Mutating a nanobody against a DUF6894 protein

The target is a DUF6894 domain-containing protein from Alphaproteobacteria, possibly a single domain of it: MPRYYFDAYDQSDLTRDEEGIHCDLRSEIQERAIDALPDMARDALPNGPNHDFRIQVRDESDRVVFRATLTLTSEWFEGGPAR

The starting binder is a 124-residue nanobody: QVQLVESGGGLVQAGGSLRLSCAASGRTSSINAMGWFRQAPGKEREFVAAIKLRSGRTYYADSVKGRFTISRDNAKNTVYLQMNSLKPEDTAVYYCAARTNYLPHFGESYEDYWGQGTQVTVSS

Here is the predicted structure of the unmutated complex.
Amino acid sequence: MPRYYFDAYDQSDLTRDEEGIHCDLRSEIQERAIDALPDMARDALPNGPNHDFRIQVRDESDRVVFRATLTLTSEWFEGGPAR
Amino acid sequence: QVQLVESGGGLVQAGGSLRLSCAASGRTSSINAMGWFRQAPGKEREFVAAIKLRSGRTYYADSVKGRFTISRDNAKNTVYLQMNSLKPEDTAVYYCAARTNYLPHFGESYEDYWGQGTQVTVSS
Repeated sequence: MPRYYFDAYDQSDLTRDEEGIHCDLRSEIQERAIDALPDMARDALPNGPNHDFRIQVRDESDRVVFRATLTLTSEWFEGGPAR
Repeated sequence: QVQLVESGGGLVQAGGSLRLSCAASGRTSSINAMGWFRQAPGKEREFVAAIKLRSGRTYYADSVKGRFTISRDNAKNTVYLQMNSLKPEDTAVYYCAARTNYLPHFGESYEDYWGQGTQVTVSS
């Protein structure tokens, strides 16, 4: 059964998945990867106007097979408080 | 560091119920998830249930779904495992565990802190 490794990035901060888990289906890989993103965001935000979270899935050959990214961007327009 | 203390284990007849508690103390602000593992005699320790402390999202092993419920009291840094419809197969030492990482699966090697365990014995 193939094994996949789910690396977690908070901006440039990497948590490497050293053991991985067996997954048979694309949907299982997608669901697991995406499920981690809201928790990372909940704990890290607010923290500046822009912030990226990423789960990057590797196979046993160390090739990236799936990536999920959650991105915050924010900006001010005219009419907001001056300071 | 973090210390985990389990309580609530005991002896119960099949079909009965028990509630386990796990209190966390120390540097608890970094804990992302807490959960329960169990080890029966002669078997490897296996995942039972987990809860993410911020969101409250819960996860269960297939063998306990519908019978066990994990819950949290963040004000007390405590998680609970309500075990209903207990079977002799549920007999094990139950360990509380906690982690700081966000890896999207639960396994013994991903947990940073462990309790000493509490015995649950289910008689026929």

The site is largely acidic. One helical face of the target presents Arg32, Asp35, Ala36, Asp39, Met40, Arg42 and Asp43. Nearby are the strand residues Phe6, Thr15 and Ile55, and a loop running from Arg16 to Ile21 that includes Asp17 and Glu19. The nanobody initially meets the helix with CDR2, while CDR3 spans helix, strands and loop. Residues are numbered sequentially along each chain, not by an antibody scheme.

Every structure and binding outcome here is a computational prediction, not a measurement. Each step mutates the best binder so far, called the parent, and is compared with it.

1. With p.Arg54Ser in CDR2, predicted binding is essentially unchanged. The binder's Arg54 packs against the target's Asp43 and forms a salt bridge with it. The smaller serine instead hydrogen bonds to the target's Asp39 and rests against Arg42. The new contacts may make up for the old, so this salt bridge looks replaceable. The parent stays as it is.

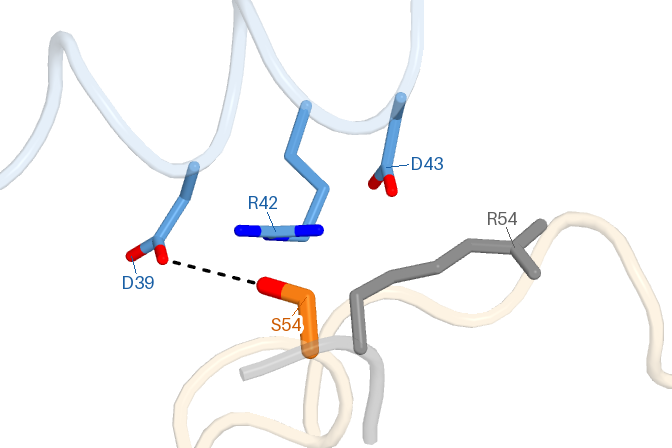
The p.Arg54Ser mutation beside target Asp39, Arg42 and Asp43, with the old side chain in gray, the new one in orange and target residues in blue. Here and below, any dashes link polar atoms that lie close in one sampled model; some don't hold up in repeat predictions, and the text doesn't count them.

2. The combination p.Arg54Tyr + p.Tyr102Lys + p.Ser109Asp is predicted to impair binding and is dropped. In the parent, Arg54 pairs with target Asp43, Tyr102 lies across target Asp39, Met40 and Asp43, and Ser109 hydrogen bonds to target Glu19. The mutant has no reliable docked structure. Losing the aromatic ring could hurt, as could placing an aspartate beside a glutamate, but the effects cannot be separated.

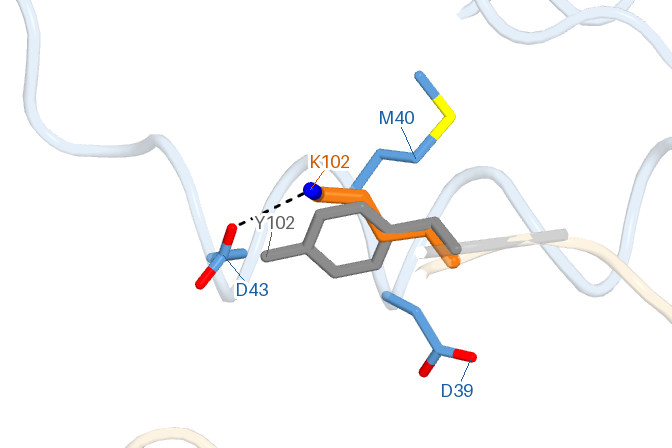
The p.Tyr102Lys mutation with target Asp39, Met40 and Asp43.

3. Predicted binding is improved by p.Thr100Gly + p.Glu108Val + p.Glu111Ala, and this becomes the parent. None of the original CDR3 residues contacts the target steadily. Afterward, the backbones of binder Val108 and Ser109 hydrogen bond to target Glu19, although Tyr110 loses its bond to target Asp17 and Arg54 sits near the like-charged target Arg42. Removing two negative charges plausibly suits an acidic site, but no single mutation can take the credit.

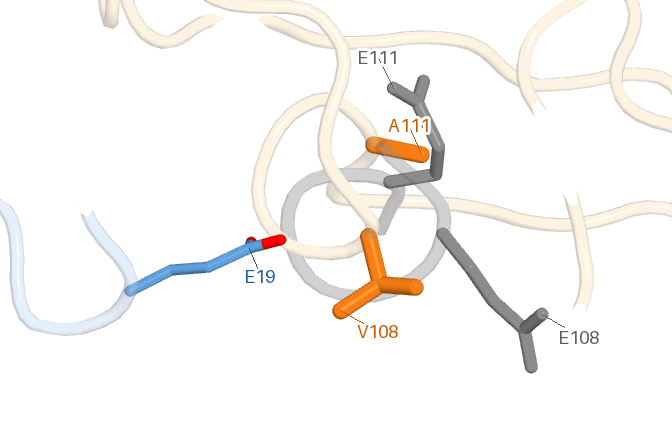
The p.Glu108Val and p.Glu111Ala mutations with target Glu19.

4. Next, p.Arg54Tyr + p.Tyr59Phe + p.Phe106Trp scores below the parent and is set aside. Binder Tyr54 hydrogen bonds to target Arg42 but gives up the salt bridge to Asp43. Phe59, lacking a hydroxyl, loses the hydrogen bond to target Asp35, and position 106 makes no lasting contact with either side chain. Binder Tyr110 gains contacts with the target loop while Val108 loses its bond to Glu19. Which change matters most is unclear.

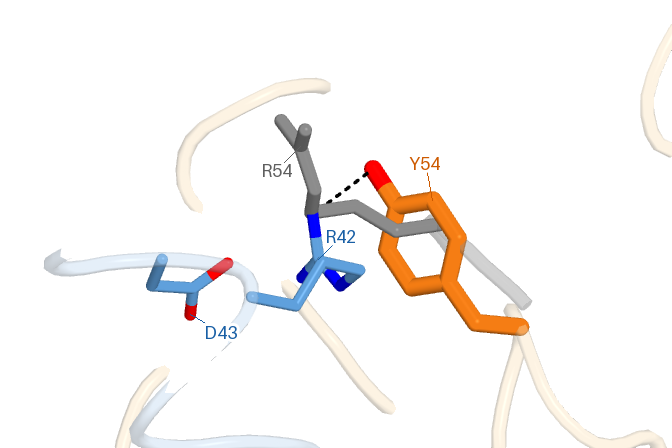
The p.Arg54Tyr mutation with target Arg42 and Asp43.

5. With p.Asn32Asp in CDR1, predicted binding is sharply reduced, and the parent is kept. The binder's Asn32 only grazes the target's Asp43, yet the mutant yields no dependable complex. Asparagine and aspartate are nearly the same shape, so repulsion between the new charge and the acidic helix is a likely cause.

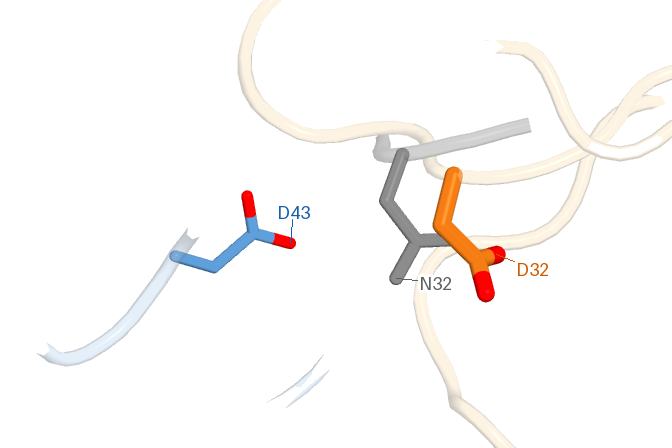
The p.Asn32Asp mutation with target Asp43.

6. The CDR3 set p.Pro104Ser + p.His105Phe + p.Val108Gly scores far below the parent and is discarded. Binder Pro104 normally packs against target Phe6, Arg32 and Ala36, His105 hydrogen bonds to target Asp17 and touches Ile21, and the Val108 backbone bonds to target Glu19. The mutant cannot be placed with confidence. Phenylalanine cannot supply histidine's hydrogen bond, and serine and glycine may loosen the loop, though their separate contributions are unknown.

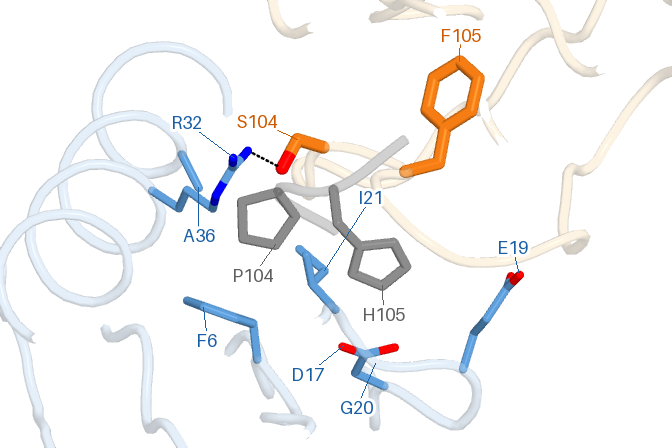
The p.Pro104Ser and p.His105Phe mutations among target residues including Phe6, Asp17, Ile21 and Arg32.

7. Together, p.Lys52Leu + p.Tyr102Val + p.Ser109Lys are predicted to impair binding severely, so the parent stands. The mutations remove Lys52, which forms salt bridges with target Asp35 and Asp39, along with the Tyr102 ring on the helix and the Ser109 hydroxyl that bonds to target Glu19. No trustworthy pose emerges. Leucine seems a poor partner for aspartates, but any of the three could be responsible.

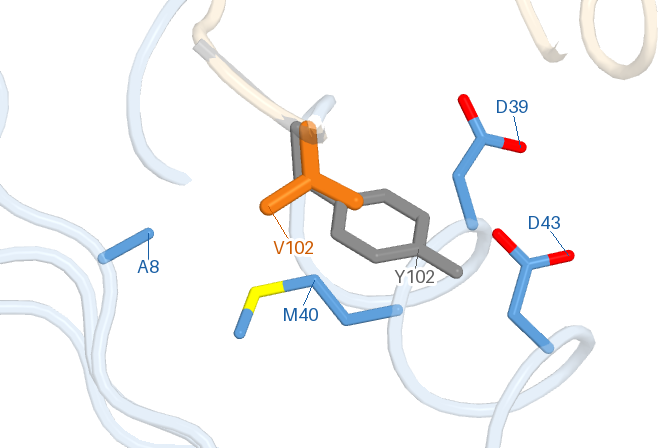
The p.Tyr102Val mutation with target Ala8, Asp39, Met40 and Asp43.

8. With p.Tyr59Trp in CDR2, predicted binding is improved, and the mutation is carried forward. Binder Tyr59 hydrogen bonds to target Asp35, whereas tryptophan gives up that bond and merely brushes target Arg32. The bond is evidently dispensable with tryptophan here, but such light contact does not explain the gain.

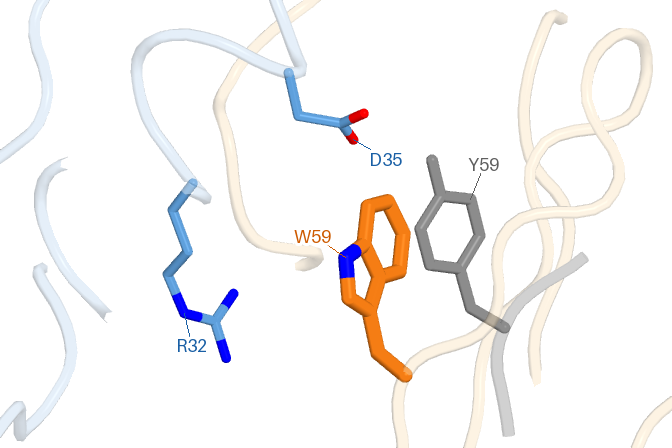
The p.Tyr59Trp mutation with target Arg32 and Asp35.

9. The same substitution in CDR3, p.Tyr102Trp, scores far below the parent and is not kept. Like tyrosine, tryptophan packs against target Asp39, Met40 and Asp43 and hydrogen bonds to Asp43. The contacts therefore offer no explanation, although the larger ring may fit this spot less comfortably.

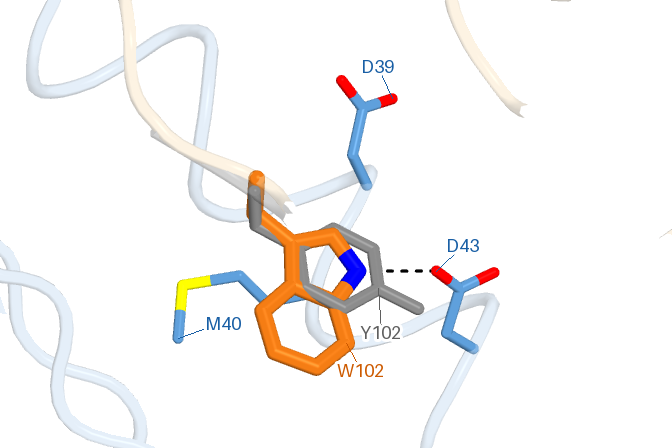
The p.Tyr102Trp mutation with target Asp39, Met40 and Asp43.

10. The CDR2 mutation p.Arg57Ser is predicted to improve binding and joins the parent. Binder Arg57 packs against target Asp35 and forms a salt bridge with it, while serine hardly reaches it. Elsewhere, binder Pro104 picks up contact with target Ala36. Perhaps the shorter side chain lets the nanobody settle better against the helix, while Lys52 still supplies a positive partner for Asp35.

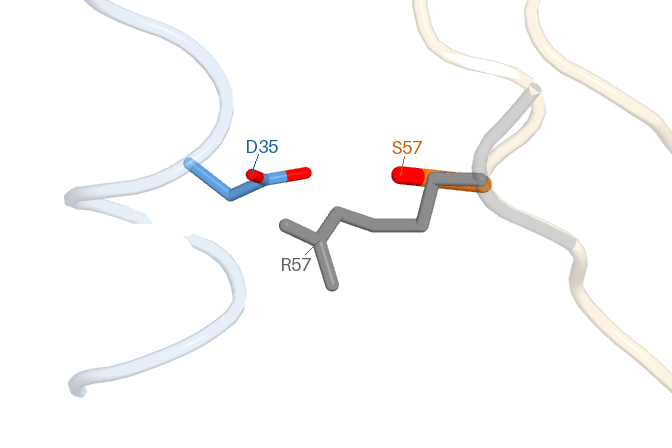
The p.Arg57Ser mutation with target Asp35.

11. With p.His105Ser, predicted binding is greatly reduced, and histidine stays. Serine retains the hydrogen bond to target Asp17 and contact with Ile21, but no longer packs against Asp17 or Gly20. Binder Pro104 also loses its hold on target Arg32's hydrogen bond and its contact with Ile55, and Val108 loses its bond to Glu19, though Tyr110 gains bonds to the target loop. The histidine ring appears to help seat the surrounding CDR3.

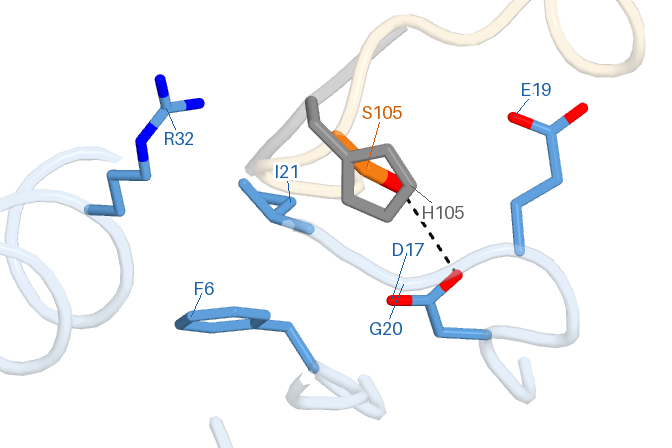
The p.His105Ser mutation among target residues including Asp17, Gly20, Ile21 and Arg32.

12. Restoring three starting residues through p.Ser57Arg + p.Trp59Tyr + p.Val108Glu scores far below the parent, which is retained. Binder Arg57 and Tyr59 recover their salt bridge and hydrogen bond to target Asp35. Glu108, however, loses the backbone bond to target Glu19 and brings a like charge near it, and Ser109 stops packing there. The result agrees with steps 3, 8 and 10 without isolating any one reversal.

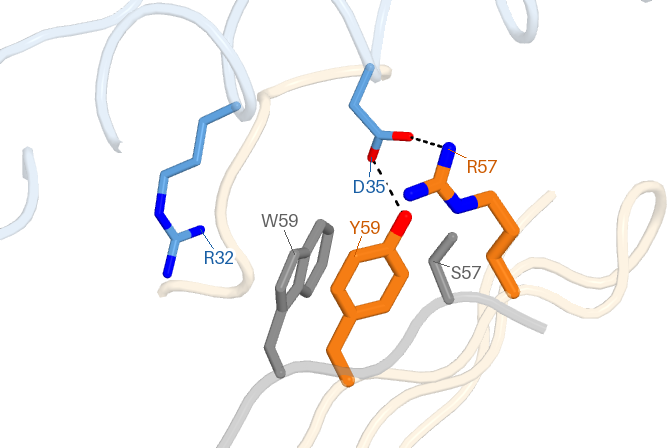
The p.Ser57Arg and p.Trp59Tyr mutations with target Arg32 and Asp35.

13. On its own, p.Pro104Val is predicted to impair binding heavily and is dropped. Binder Pro104 nestles among target Phe6, Arg32, Ala36 and Ile55, with a backbone hydrogen bond to Arg32. Valine is also small and nonpolar, yet gives no convincing complex. Proline's ring probably provides both a close fit and a backbone shape that valine cannot reproduce.

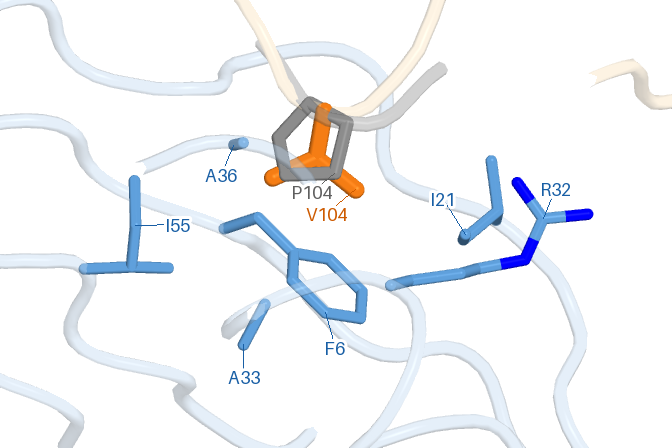
The p.Pro104Val mutation among target residues including Phe6, Arg32, Ala36 and Ile55.

14. Predicted binding is much reduced by p.Tyr102Asp + p.Leu103Ile + p.Ser109Thr, and the parent is unchanged. Binder Ile103 still packs against target Thr15 and Asp17, and Thr109 still hydrogen bonds to Glu19. Asp102, however, loses tyrosine's grip on the helix and only skims target Ala8, Thr15, Met40 and Ile55. Binder Lys52 also stops packing against target Asp39, and Tyr110 loses bonds to the target loop's backbone. The aspartate is the likeliest cause, though it is not tested alone.

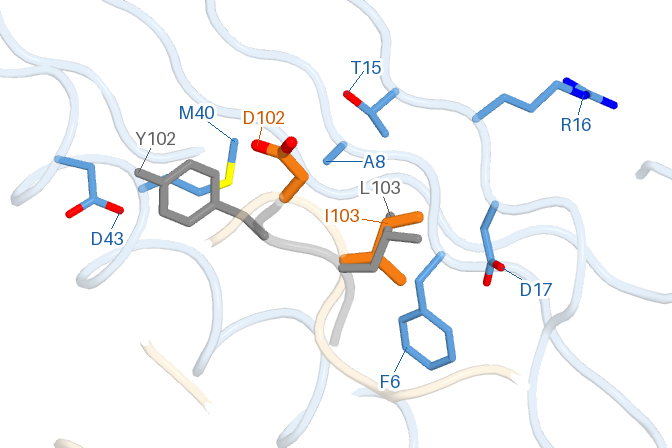
The p.Tyr102Asp and p.Leu103Ile mutations among target residues including Thr15, Asp17, Met40 and Asp43.

15. The p.His105Arg mutant scores far below the parent and is set aside. Arginine might seem a natural partner for target Asp17, but no reliable pose is found. Taken with the serine result, this suggests that the space beside target Asp17, Gly20 and Ile21 suits a compact polar ring better than a shorter or longer side chain.

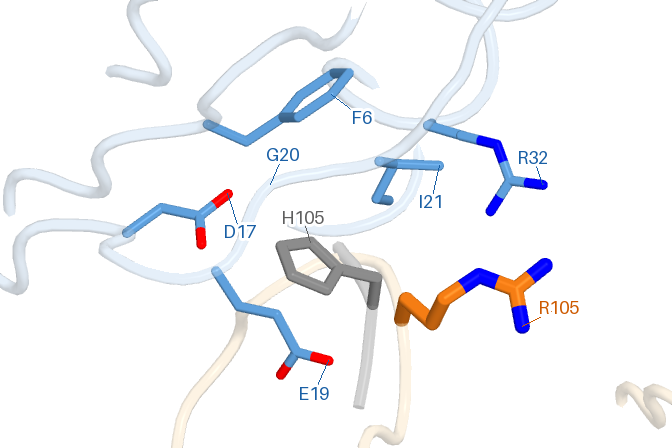
The p.His105Arg mutation among target residues including Asp17, Glu19, Gly20 and Ile21.

16. With p.Tyr102Phe, predicted binding is steeply reduced, so tyrosine remains. Phenylalanine keeps the packing against target Asp39, Met40 and Asp43 but cannot hydrogen bond to Asp43. Since only the hydroxyl is removed, that group appears important. Tryptophan makes such a bond and also fares poorly, so ring shape probably matters too.

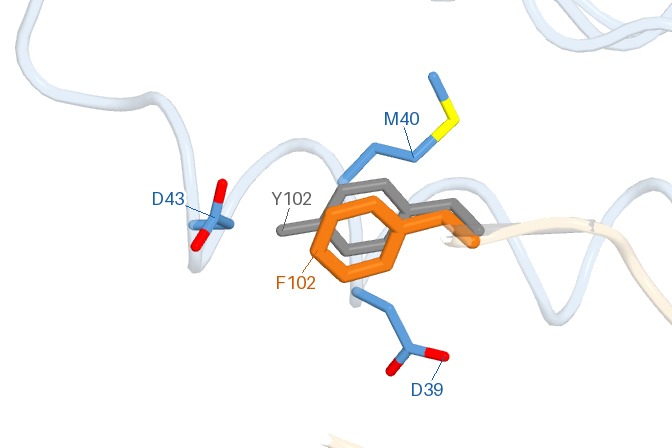
The p.Tyr102Phe mutation with target Asp39, Met40 and Asp43.

17. At the same position, p.Tyr102Arg is predicted to impair binding greatly and is discarded. The mutant has no dependable pose, even though a positive charge might be expected to suit target Asp39 and Asp43. Charge apparently cannot replace a ring that lies against Met40 while directing a hydroxyl at Asp43.

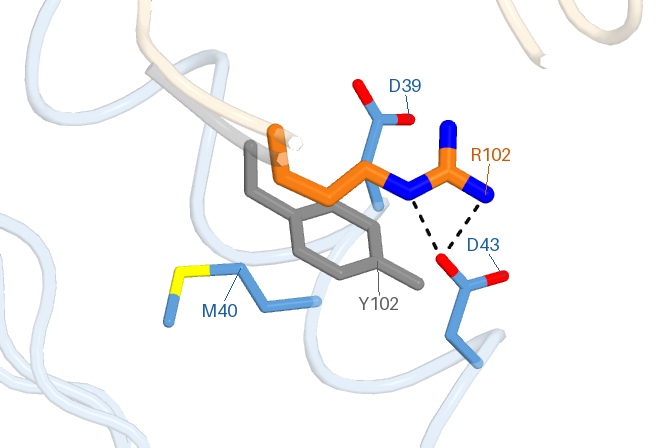
The p.Tyr102Arg mutation with target Asp39, Met40 and Asp43.

18. The CDR3 mutation p.Gly107Tyr scores far below the parent and is not adopted. Binder Gly107 makes only glancing contact with target Glu19, whereas tyrosine packs against it. Meanwhile, binder Pro104 loses contact with target Ala36 and Ile55. The added bulk, or the loss of glycine's backbone freedom, may shift CDR3 and cost more than the new contact provides.

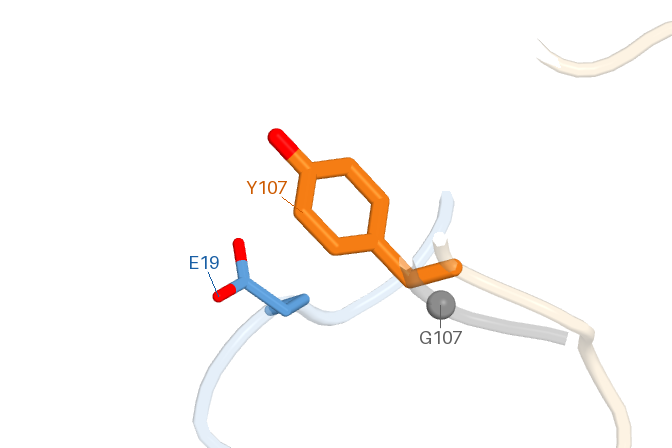
The p.Gly107Tyr mutation with target Glu19.

The best design overall is the parent from step 10, carrying p.Arg57Ser + p.Tyr59Trp + p.Thr100Gly + p.Glu108Val + p.Glu111Ala. Its predicted binding is much improved over the start, and its interface is modelled with confidence.

Its sequence is: QVQLVESGGGLVQAGGSLRLSCAASGRTSSINAMGWFRQAPGKEREFVAAIKLRSGSTWYADSVKGRFTISRDNAKNTVYLQMNSLKPEDTAVYYCAARGNYLPHFGVSYADYWGQGTQVTVSS

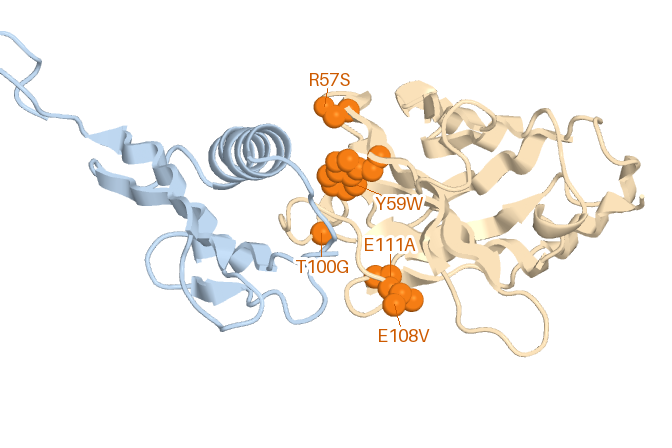
The whole final complex, with the target in pale blue, the binder in pale orange and side chains that differ from the start as orange spheres.

For this target, the predictions favor an interface built around a closely fitting CDR3. Binder Tyr102 supplies a ring and a hydroxyl to the target's Asp39, Met40 and Asp43 patch. Pro104 fits among target Phe6, Arg32, Ala36 and Ile55, and His105 offers a compact polar ring to target Asp17, Gly20 and Ile21. Every single substitution tried at these positions greatly reduces predicted binding, as does replacing Gly107 with tyrosine.

Around that core, binder Leu103 packs against target Thr15 and Asp17, while Val108, Ser109 and Tyr110 hold the target loop with hydrogen bonds, many involving backbone atoms. In CDR2, Lys52 provides a positive charge for target Asp35 and Asp39. These roles rest on modelled contacts and combined mutations, so the side-chain requirements are less certain. The rest of CDR2 looks more adaptable, with arginine or serine acceptable at 54, serine favored at 57 and tryptophan at 59.

The predictions argue against adding negative charge near this acidic site, especially at binder position 32, and favor the CDR3 that has shed Glu108 and Glu111. They also argue against forcing arginine into positions 102 or 105, or keeping a salt bridge for its own sake. Here, preserving the fit of CDR3 appears to matter more than adding charged pairs.